Designing a nanobody against a halobacterial MarR-type domain

The target is an HTH MarR-type domain-containing protein from Halobacteria, and the sequence shown may be just one domain of it.

Target sequence: MAGRPKDVSDDEILQEVALAPGPIVTAPELADRLDMSGTGVNKRLDQLVDDGYLHERQVGANAIVYWLTDEGRVRVAEA

Starting nanobody (VHH): EVQLVESGGGVVQPGGSLRLSCVASRITFRLDLVAWYRQTPGNQRDWLATIIDEDEKMYADSVKGRFTVSRDNAKNTVYLQMNSLRPEDTALYYCRDHLNNYWGQGTLVTVSS

Structure prediction before any mutation:
Amino acid sequence: MAGRPKDVSDDEILQEVALAPGPIVTAPELADRLDMSGTGVNKRLDQLVDDGYLHERQVGANAIVYWLTDEGRVRVAEA
Amino acid sequence: EVQLVESGGGVVQPGGSLRLSCVASRITFRLDLVAWYRQTPGNQRDWLATIIDEDEKMYADSVKGRFTVSRDNAKNTVYLQMNSLRPEDTALYYCRDHLNNYWGQGTLVTVSS
């Protein structure tokens, strides 16, 4: 039952953030790259922010951007 | 359609300084998330620095401590202050609006003795 193809790990999410140009991402950008639903990626990003691996910032009226904290960078480097 | 316009490039001796500017072609288009890149012939664009609004700033290791990104909200202008310039900093420098993926045409910086 475990191991469905679309079960994206936290480490996969954090690595995709690390590889993003600039190095920041939006939730729709991550959803597209990771083949996740918008609701699903938003839930996972909220959890990663709460766990201290991502920073979150509203930019302009409609965009929220994310980038790695120092702890997130360490986690990606050790994964 | 919005275009970004870089300025401030030029020729400078090693150890010198330059300040680059980035503005939007439309005065009402806000530059809330801007990144700077540079490119040498035959290579991909290298990310250098990013600024969100006026205060969240990120730098590539290769320029950290030498380059400073800033934004003047009143002028809707983003700056890249480049200090302690080296010959390897010679490149075409671009600003990018990261949210909308708009780029400028670039401003050339040449560092030579």
């Amino acid at each position: 039952m475990a191991g469905r193809p679309k079960d994206v790990s936290d480490d996969e999410i954090l690595q995709e953030v690390a590889l993003a140009p600039g190095p920041i991402v939006t939730a729709p950008e991550l959803a597209d790259r990771l083949d996740m639903s918008g609701t699903g990626v938003n839930k996972r990003l909220d959890q990663l922010v709460d766990d201290g691996y991502l920073h979150e910032r509203q930019v302009g009226a409609n965009a929220i951007v994310y980038w790695l904290t120092d702890e997130g960078r360490v986690r990606v480097a050790e994964a | 359609e919005v275009q970004l316009v870089e300025s401030g490039g030029g020729v400078v001796q090693p150890g010198g300084s330059l300040r680059l500017s980035c503005v939007a072609s439309r005065i009402t288009f806000r530059l809330d998330l801007v990144a700077w890149y540079r490119q040498t012939p035959g290579n991909q664009r290298d990310w250098l620095a990013t600024i969100i609004d006026e205060d969240e700033k990120m730098y590539a290791d290769s320029v950290k401590g030498r380059f400073t990104v800033s934004r003047d909200n009143a002028k809707n202008t983003v700056y890249l202050q480049m200090n302690s310039l080296r010959p390897e900093d010679t490149a075409l420098y671009y600003c990018r609006d990261h949210l909308n993926n708009y780029w400028g045409q670039g401003t050339l910086v040449t560092v030579s003795s």

The site on the target includes a loop (P21, G22, P23, I24, T26), the helix residue E29, the strand residues R57, V59, A63, V65 and W67, and G60 in a further loop. Numbering runs sequentially along each chain, without an antibody scheme. All structures and binding changes here are computed by a model, and none is measured. Every mutation is in the nanobody. Each design is built on and compared with the working design, which is initially the starting sequence.

1. Should I expect L33N/D55A/L99Y to leave binding to the target intact, or change it? Prediction: Change it, much for the worse. The model cannot place this nanobody reliably. Previously, L33 in CDR1 rests on target I24, D55 in CDR2 forms a salt bridge with target R57, and L99 in CDR3 meets target V59 and A63. Removing a charge while altering both leucines may disturb too much, but no single mutation can be blamed. The starting sequence stays.

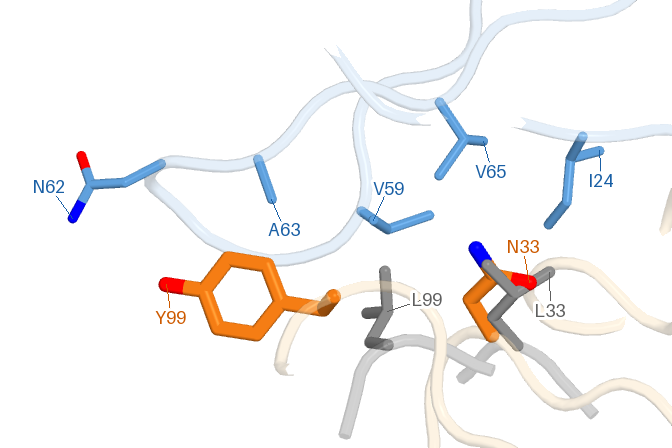
L99Y and L33N near target I24, V59, A63 and V65, with old side chains gray, new ones orange and target residues blue. The close-ups each come from a single predicted structure, whose polar contacts are dashed; some don't hold up in repeat predictions, and the text doesn't count them.

2. Does L33F/D53V/D55E compromise recognition of the target? Prediction: Yes, recognition is compromised. Again the model finds no dependable arrangement. Phenylalanine adds bulk where L33 meets target I24, and valine cannot make the salt bridge from D53 in CDR2 to target R57, while E55 at least keeps its charge. Crowding or the lost charge could be responsible. The mutations are dropped.

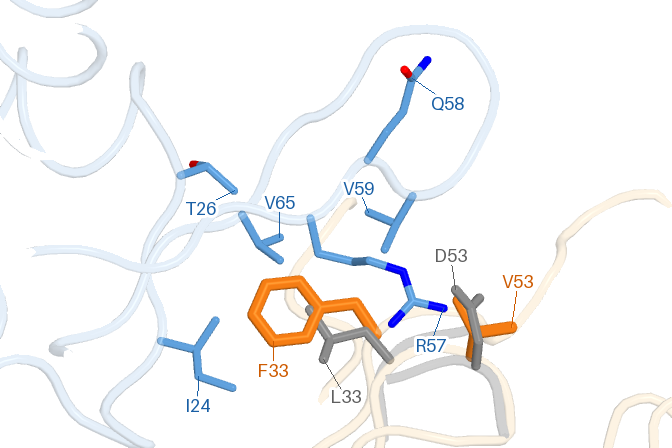
L33F and D53V near target I24, R57, V59 and V65.

3. Could you say whether after E56Q/R96F the nanobody attaches better than before? Prediction: No, about as before. In CDR2, position 56 trades contact with target W67 for a hydrogen bond to target R57. In CDR3, R96 only grazes target P21, whereas F96 lies against target E29. The nanobody shifts, gaining contacts with target P21, T26 and E29 but losing those of L33 with target I24 and of I52 with target R57 and W67. Gains and losses seem to cancel, and neither mutation is kept.

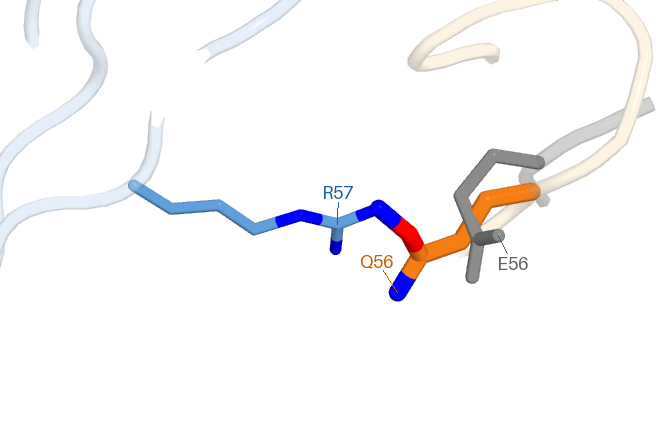
E56Q near target R57, with the old binder laid onto the new pose.

4. Should I expect I52V/D55E to preserve binding, or change it? Prediction: Leave it essentially intact. I52 in CDR2 sits against target R57, V59 and W67, while the shorter valine only brushes the first two. E55 does not hold the salt bridge to target R57. Possibly in compensation, binder D32 meets target G60 and binder R96 pairs with target E29. The working design is unchanged.

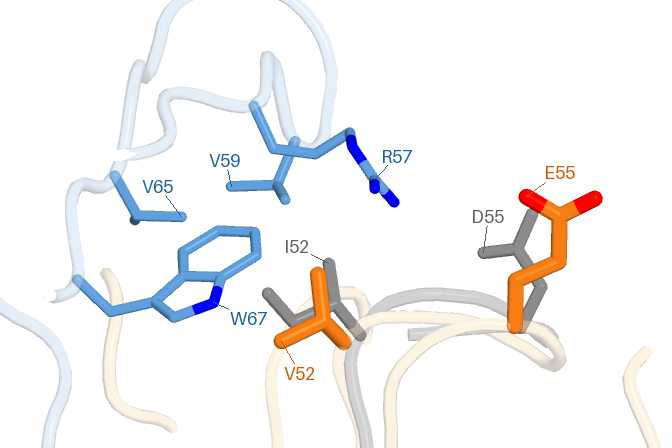
I52V and D55E near target R57, V59, V65 and W67.

5. Does E56Y/M58Y compromise recognition? Prediction: Yes, recognition suffers. Both original CDR2 residues touch target W67, and neither tyrosine does. Y56 lies along target R57 and hydrogen-bonds to it, Y58 meets target P23, and binder R96 gains a salt bridge to target E29. Leaving the broad tryptophan ring may cost more than these contacts return. The pair is discarded.

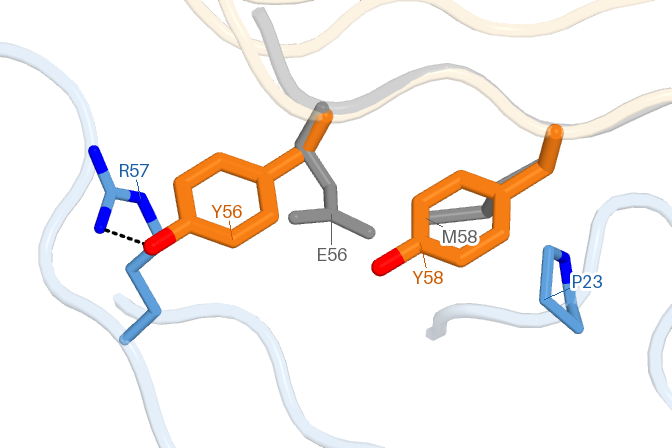
M58Y and E56Y near target P23 and R57, with the old binder laid onto the new pose.

6. Does the nanobody attach better after E56V? Prediction: Yes, it attaches better. Valine keeps the glutamate's contact with target W67, although binder I52 loses touch with target R57. A compact, nonpolar side chain probably suits the ring better than a carboxylate, which is costly to shield from water. E56V enters the working design.

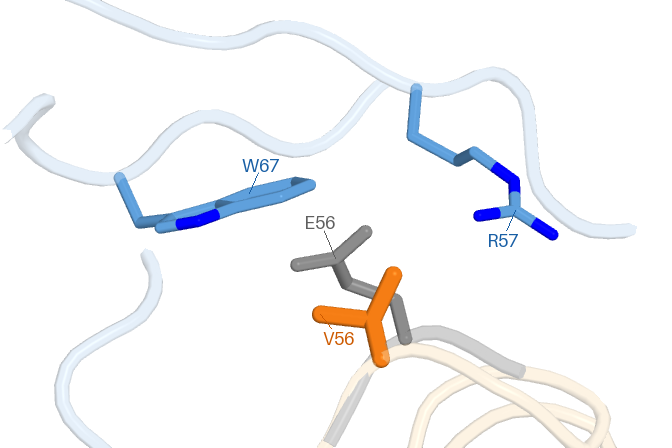
E56V near target R57 and W67.

7. Should I expect L31D/L33V/D55E to leave binding intact, or change it? Prediction: Change it, for the better. In CDR1, L31 has no lasting hold on the target, but D31 reaches target G60. V33 keeps target I24 and V59 while giving up V65. E55 retains the salt bridge to target R57, which binder I52 and V56 now also touch. Binder H98 in CDR3 gains a hydrogen bond to target E29, and framework W47 loses one to the target G22 backbone. The credit cannot be divided, and all three mutations carry forward.

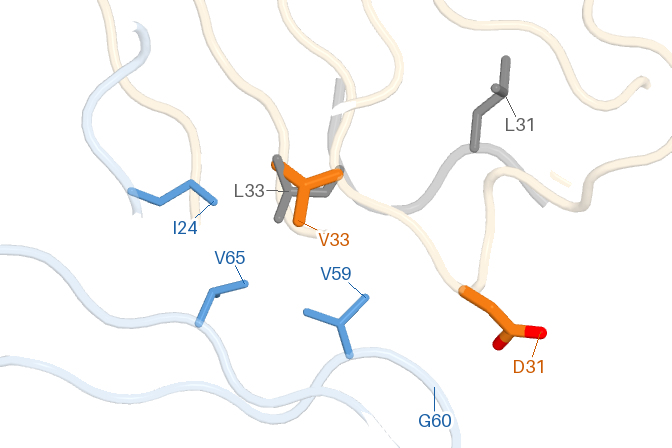
L33V and L31D near target I24, V59, G60 and V65.

8. Does D31S/T50S compromise recognition of the target? Prediction: Yes, it is compromised. S31 lets go of target G60, while S50 in CDR2 preserves the threonine's hydrogen bond to the target G22 backbone. Binder I52 trades target R57 for I24 and V65, and binder L99 leaves target V59. The lost G60 contact may matter, but so may the missing threonine methyl group. D31 and T50 remain.

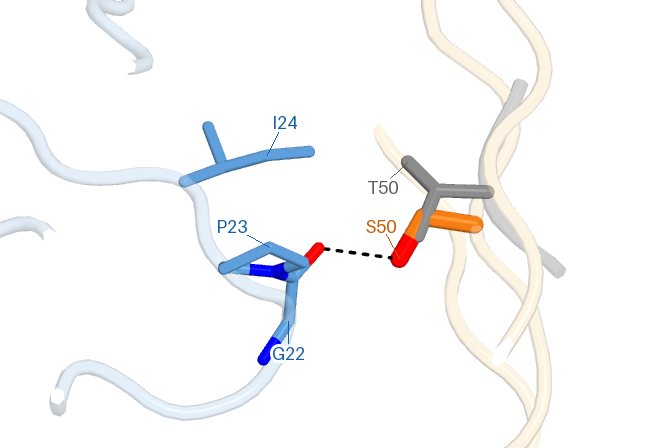
T50S near target G22, P23 and I24.

9. Could you say whether D32S/I52V makes the nanobody attach better? Prediction: Yes, it attaches better. Position 32 in CDR1 only skims target V59, before and after. I52 leans on target R57 and W67, whereas V52 makes just light contact with target R57, V59 and V65. These contacts do not explain the gain. Both mutations join the working design.

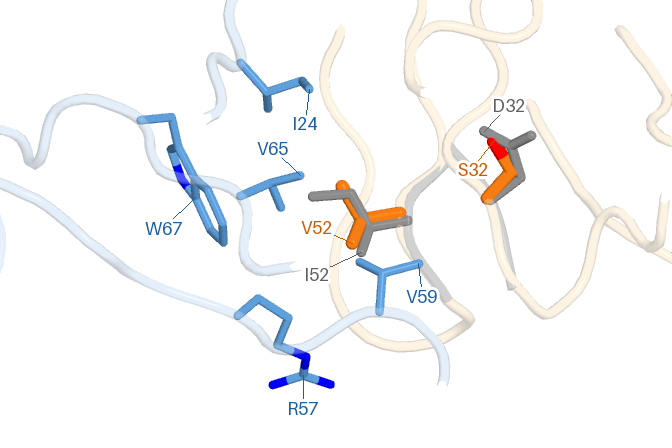
I52V and D32S near target I24, R57, V59, V65 and W67.

10. Should I expect D31S/V52G/D53Y to preserve binding, or change it? Prediction: Change it, greatly for the worse. No trustworthy pose emerges. The mutations replace the aspartate that meets target G60, put flexible glycine beside target V59 and V65, and remove the D53 charge facing target R57. Any of these could contribute, and none is kept.

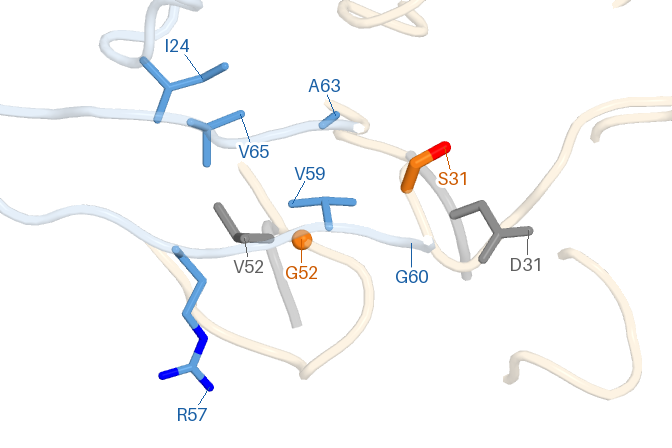
D31S and V52G near target R57, V59, G60 and V65, with the variant laid onto the earlier design's pose.

11. Does D31F/V56E compromise recognition? Prediction: Yes, recognition weakens. F31 fails to hold target G60. E56 still touches target W67 and forms a salt bridge with target R57, but binder E55 loses its own. The extra acid appears merely to take over a neighbor's partner, and it reverses the mutation favored in design 6. The working design stands.

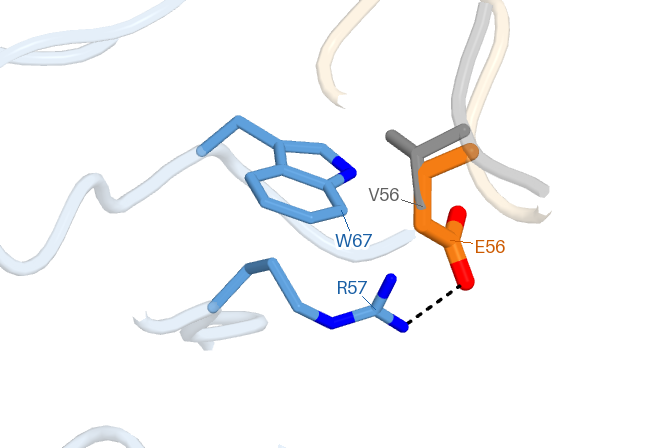
V56E near target R57 and W67.

12. After D53N, does the nanobody attach better than before? Prediction: No, it attaches far less well. The salt bridge to target R57 fades to a glancing contact, and binder V56 also leaves that arginine, though binder L99 picks up target A63. Asparagine is nearly the same shape as aspartate, so this lone mutation points to the negative charge as what matters. D53 stays.

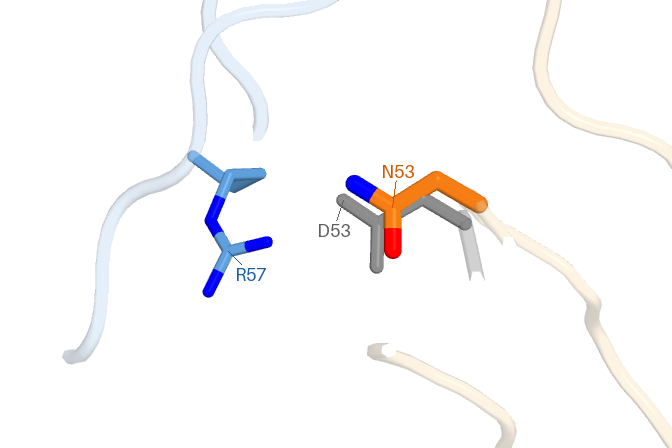
D53N near target R57.

13. Should I expect S32Y to leave binding intact, or change it? Prediction: Change it, for the worse. Like serine, tyrosine only grazes target V59. Elsewhere, binder V52 gains target V65 and binder L99 gains target A63, so the contacts offer no explanation. Perhaps a large side chain sits poorly in this part of CDR1. Serine is retained.

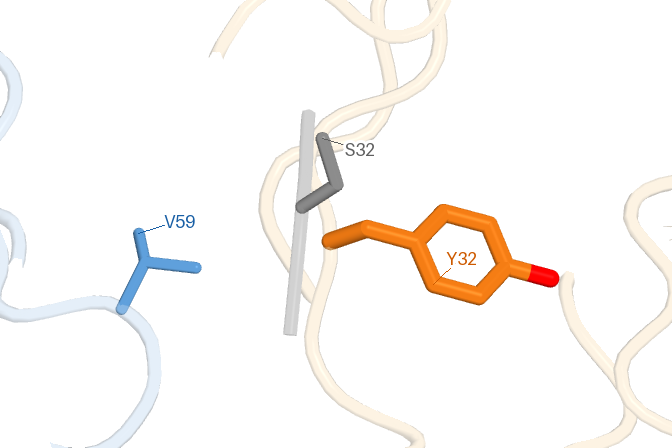
S32Y near target V59.

14. Does D53Q compromise recognition of the target? Prediction: Yes, severely. In place of the salt bridge, glutamine hydrogen-bonds to target R57 and the target Q58 backbone, and touches target V59. Binder W47 regains its hydrogen bond to target G22, but binder V56 and M58 lose target R57 and P23 respectively. Neutral hydrogen bonds apparently cannot replace the charge pair. The mutation is dropped.

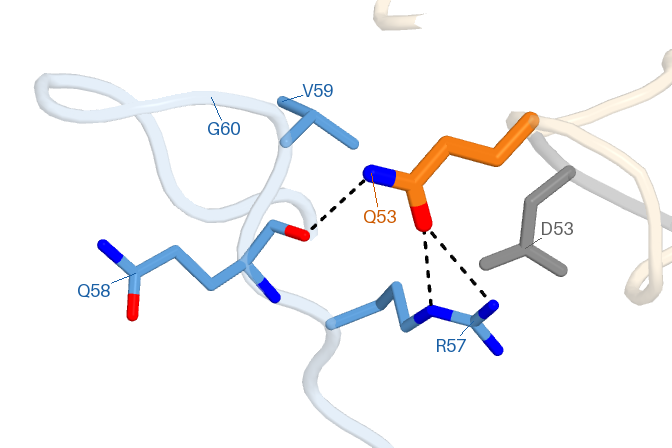
D53Q near target R57, Q58, V59 and G60.

15. Could you say whether the nanobody attaches better after D31R/V56F? Prediction: No, it attaches much less well. R31 makes only faint contact with target V59 and G60, where D31 sits against G60. F56 meets target R57 and W67 as valine does, but binder E55 loses its salt bridge to R57. Charge reversal at 31, bulk at 56 or both may be at fault. Neither is adopted.

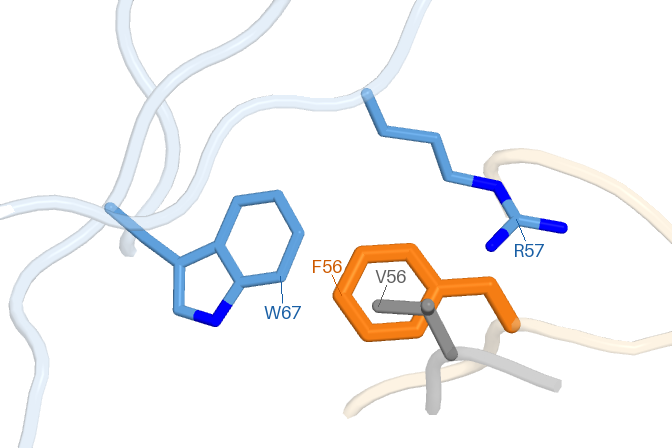
V56F near target R57 and W67.

16. Should I expect D53R/E55T to preserve binding, or change it? Prediction: Change it, sharply for the worse. Both residues give up their salt bridges to target R57. R53 instead hydrogen-bonds to the target Q58 backbone and touches target V59, while T55 hardly reaches the arginine. Swapping these acids for a positive and a neutral residue probably removes the main attraction to this strand. Both acids stay.

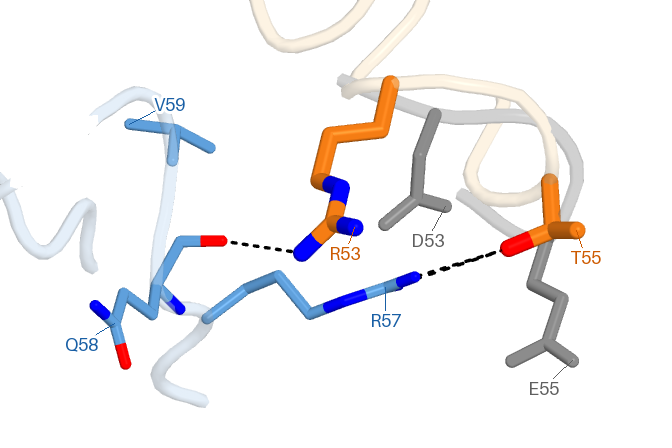
D53R and E55T near target R57, Q58 and V59.

17. Does T28S/R30A/S32R compromise recognition? Prediction: Yes, recognition declines. These CDR1 positions have little direct role: 28 stays off the target, A30 loses a faint touch on target V59, and R32 skims it as serine does. Farther away, binder L99 gains target V65, but binder V56 leaves target R57 and binder H98 loses its hydrogen bond to target E29. The effect seems indirect, and the working design is unchanged.

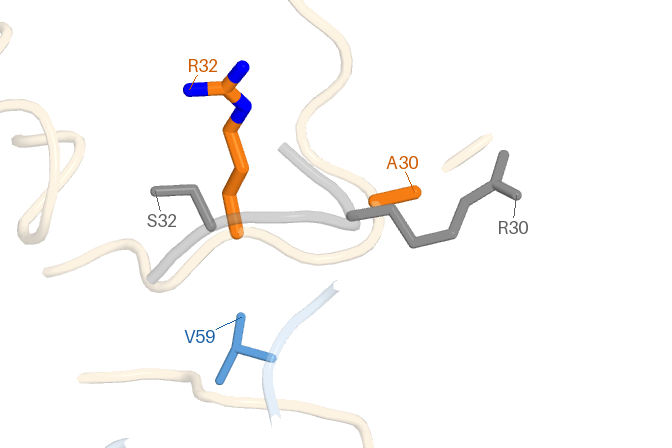
S32R and R30A near target V59.

18. After F29L/M58F, does the nanobody attach better than before? Prediction: Yes, it attaches better. Position 29 in CDR1 stays clear of the target with either residue. F58 covers target P23, I24 and W67, as methionine does, and binder V52 settles against target V65. A rigid, nonpolar ring may fit this patch more snugly, although F29L could help by reshaping CDR1. Both mutations are kept.

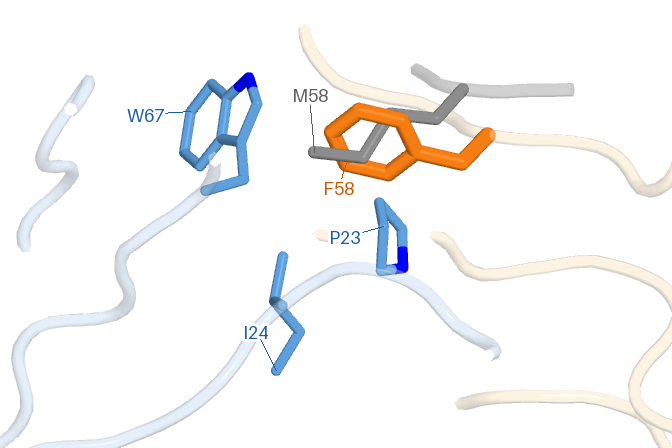
M58F near target P23, I24 and W67.

Design 18 is the best overall. It carries F29L/L31D/D32S/L33V/I52V/D55E/E56V/M58F and is predicted to bind far better than the start, with a confidently modelled interface.

Final sequence: EVQLVESGGGVVQPGGSLRLSCVASRITLRDSVVAWYRQTPGNQRDWLATIVDEEVKFYADSVKGRFTVSRDNAKNTVYLQMNSLRPEDTALYYCRDHLNNYWGQGTLVTVSS

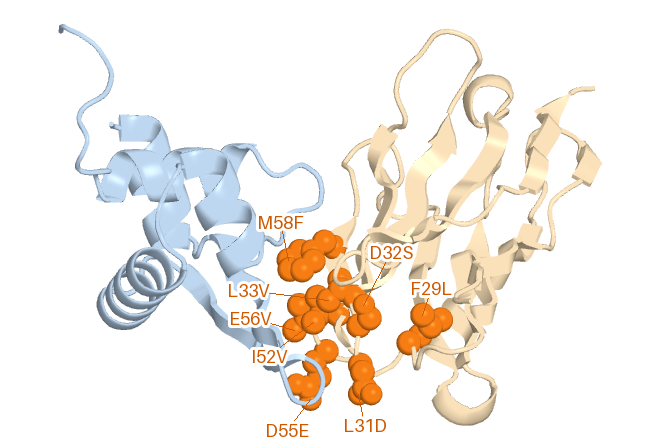
The whole final complex, with the target pale blue, the binder pale orange and side chains that differ from the start as orange spheres.

What does this target want from a binder? Above all, the predictions favor negative charge facing target R57. Binder D53 is the clearest case, since either neutral amide alone causes a large predicted loss. An acid at binder position 55 supports it, and both aspartate and glutamate can form that salt bridge.

Around this charge pair, the predictions favor nonpolar side chains: valine at binder position 56 against target W67, phenylalanine at 58 across target P23, I24 and W67, and valines at 33 and 52 near target I24, V59 and V65. Of these, only V56 is tested alone. Binder D31 meets target G60, and a small serine is preferred at 32. Among the unchanged binder residues, W47 covers target P21 to P23, T50 hydrogen-bonds to the target G22 backbone, H98 touches target I24 and hydrogen-bonds to E29, and L99 rests on target V59.

The predictions argue against neutralizing or reversing the charge at binder position 53, returning glutamate to 56, or placing tyrosine at 32. Aromatics at 56 and replacements for D31 also fare poorly, though only in combinations. New contacts alone are no guarantee, as several designs gain them and are still predicted to bind less well.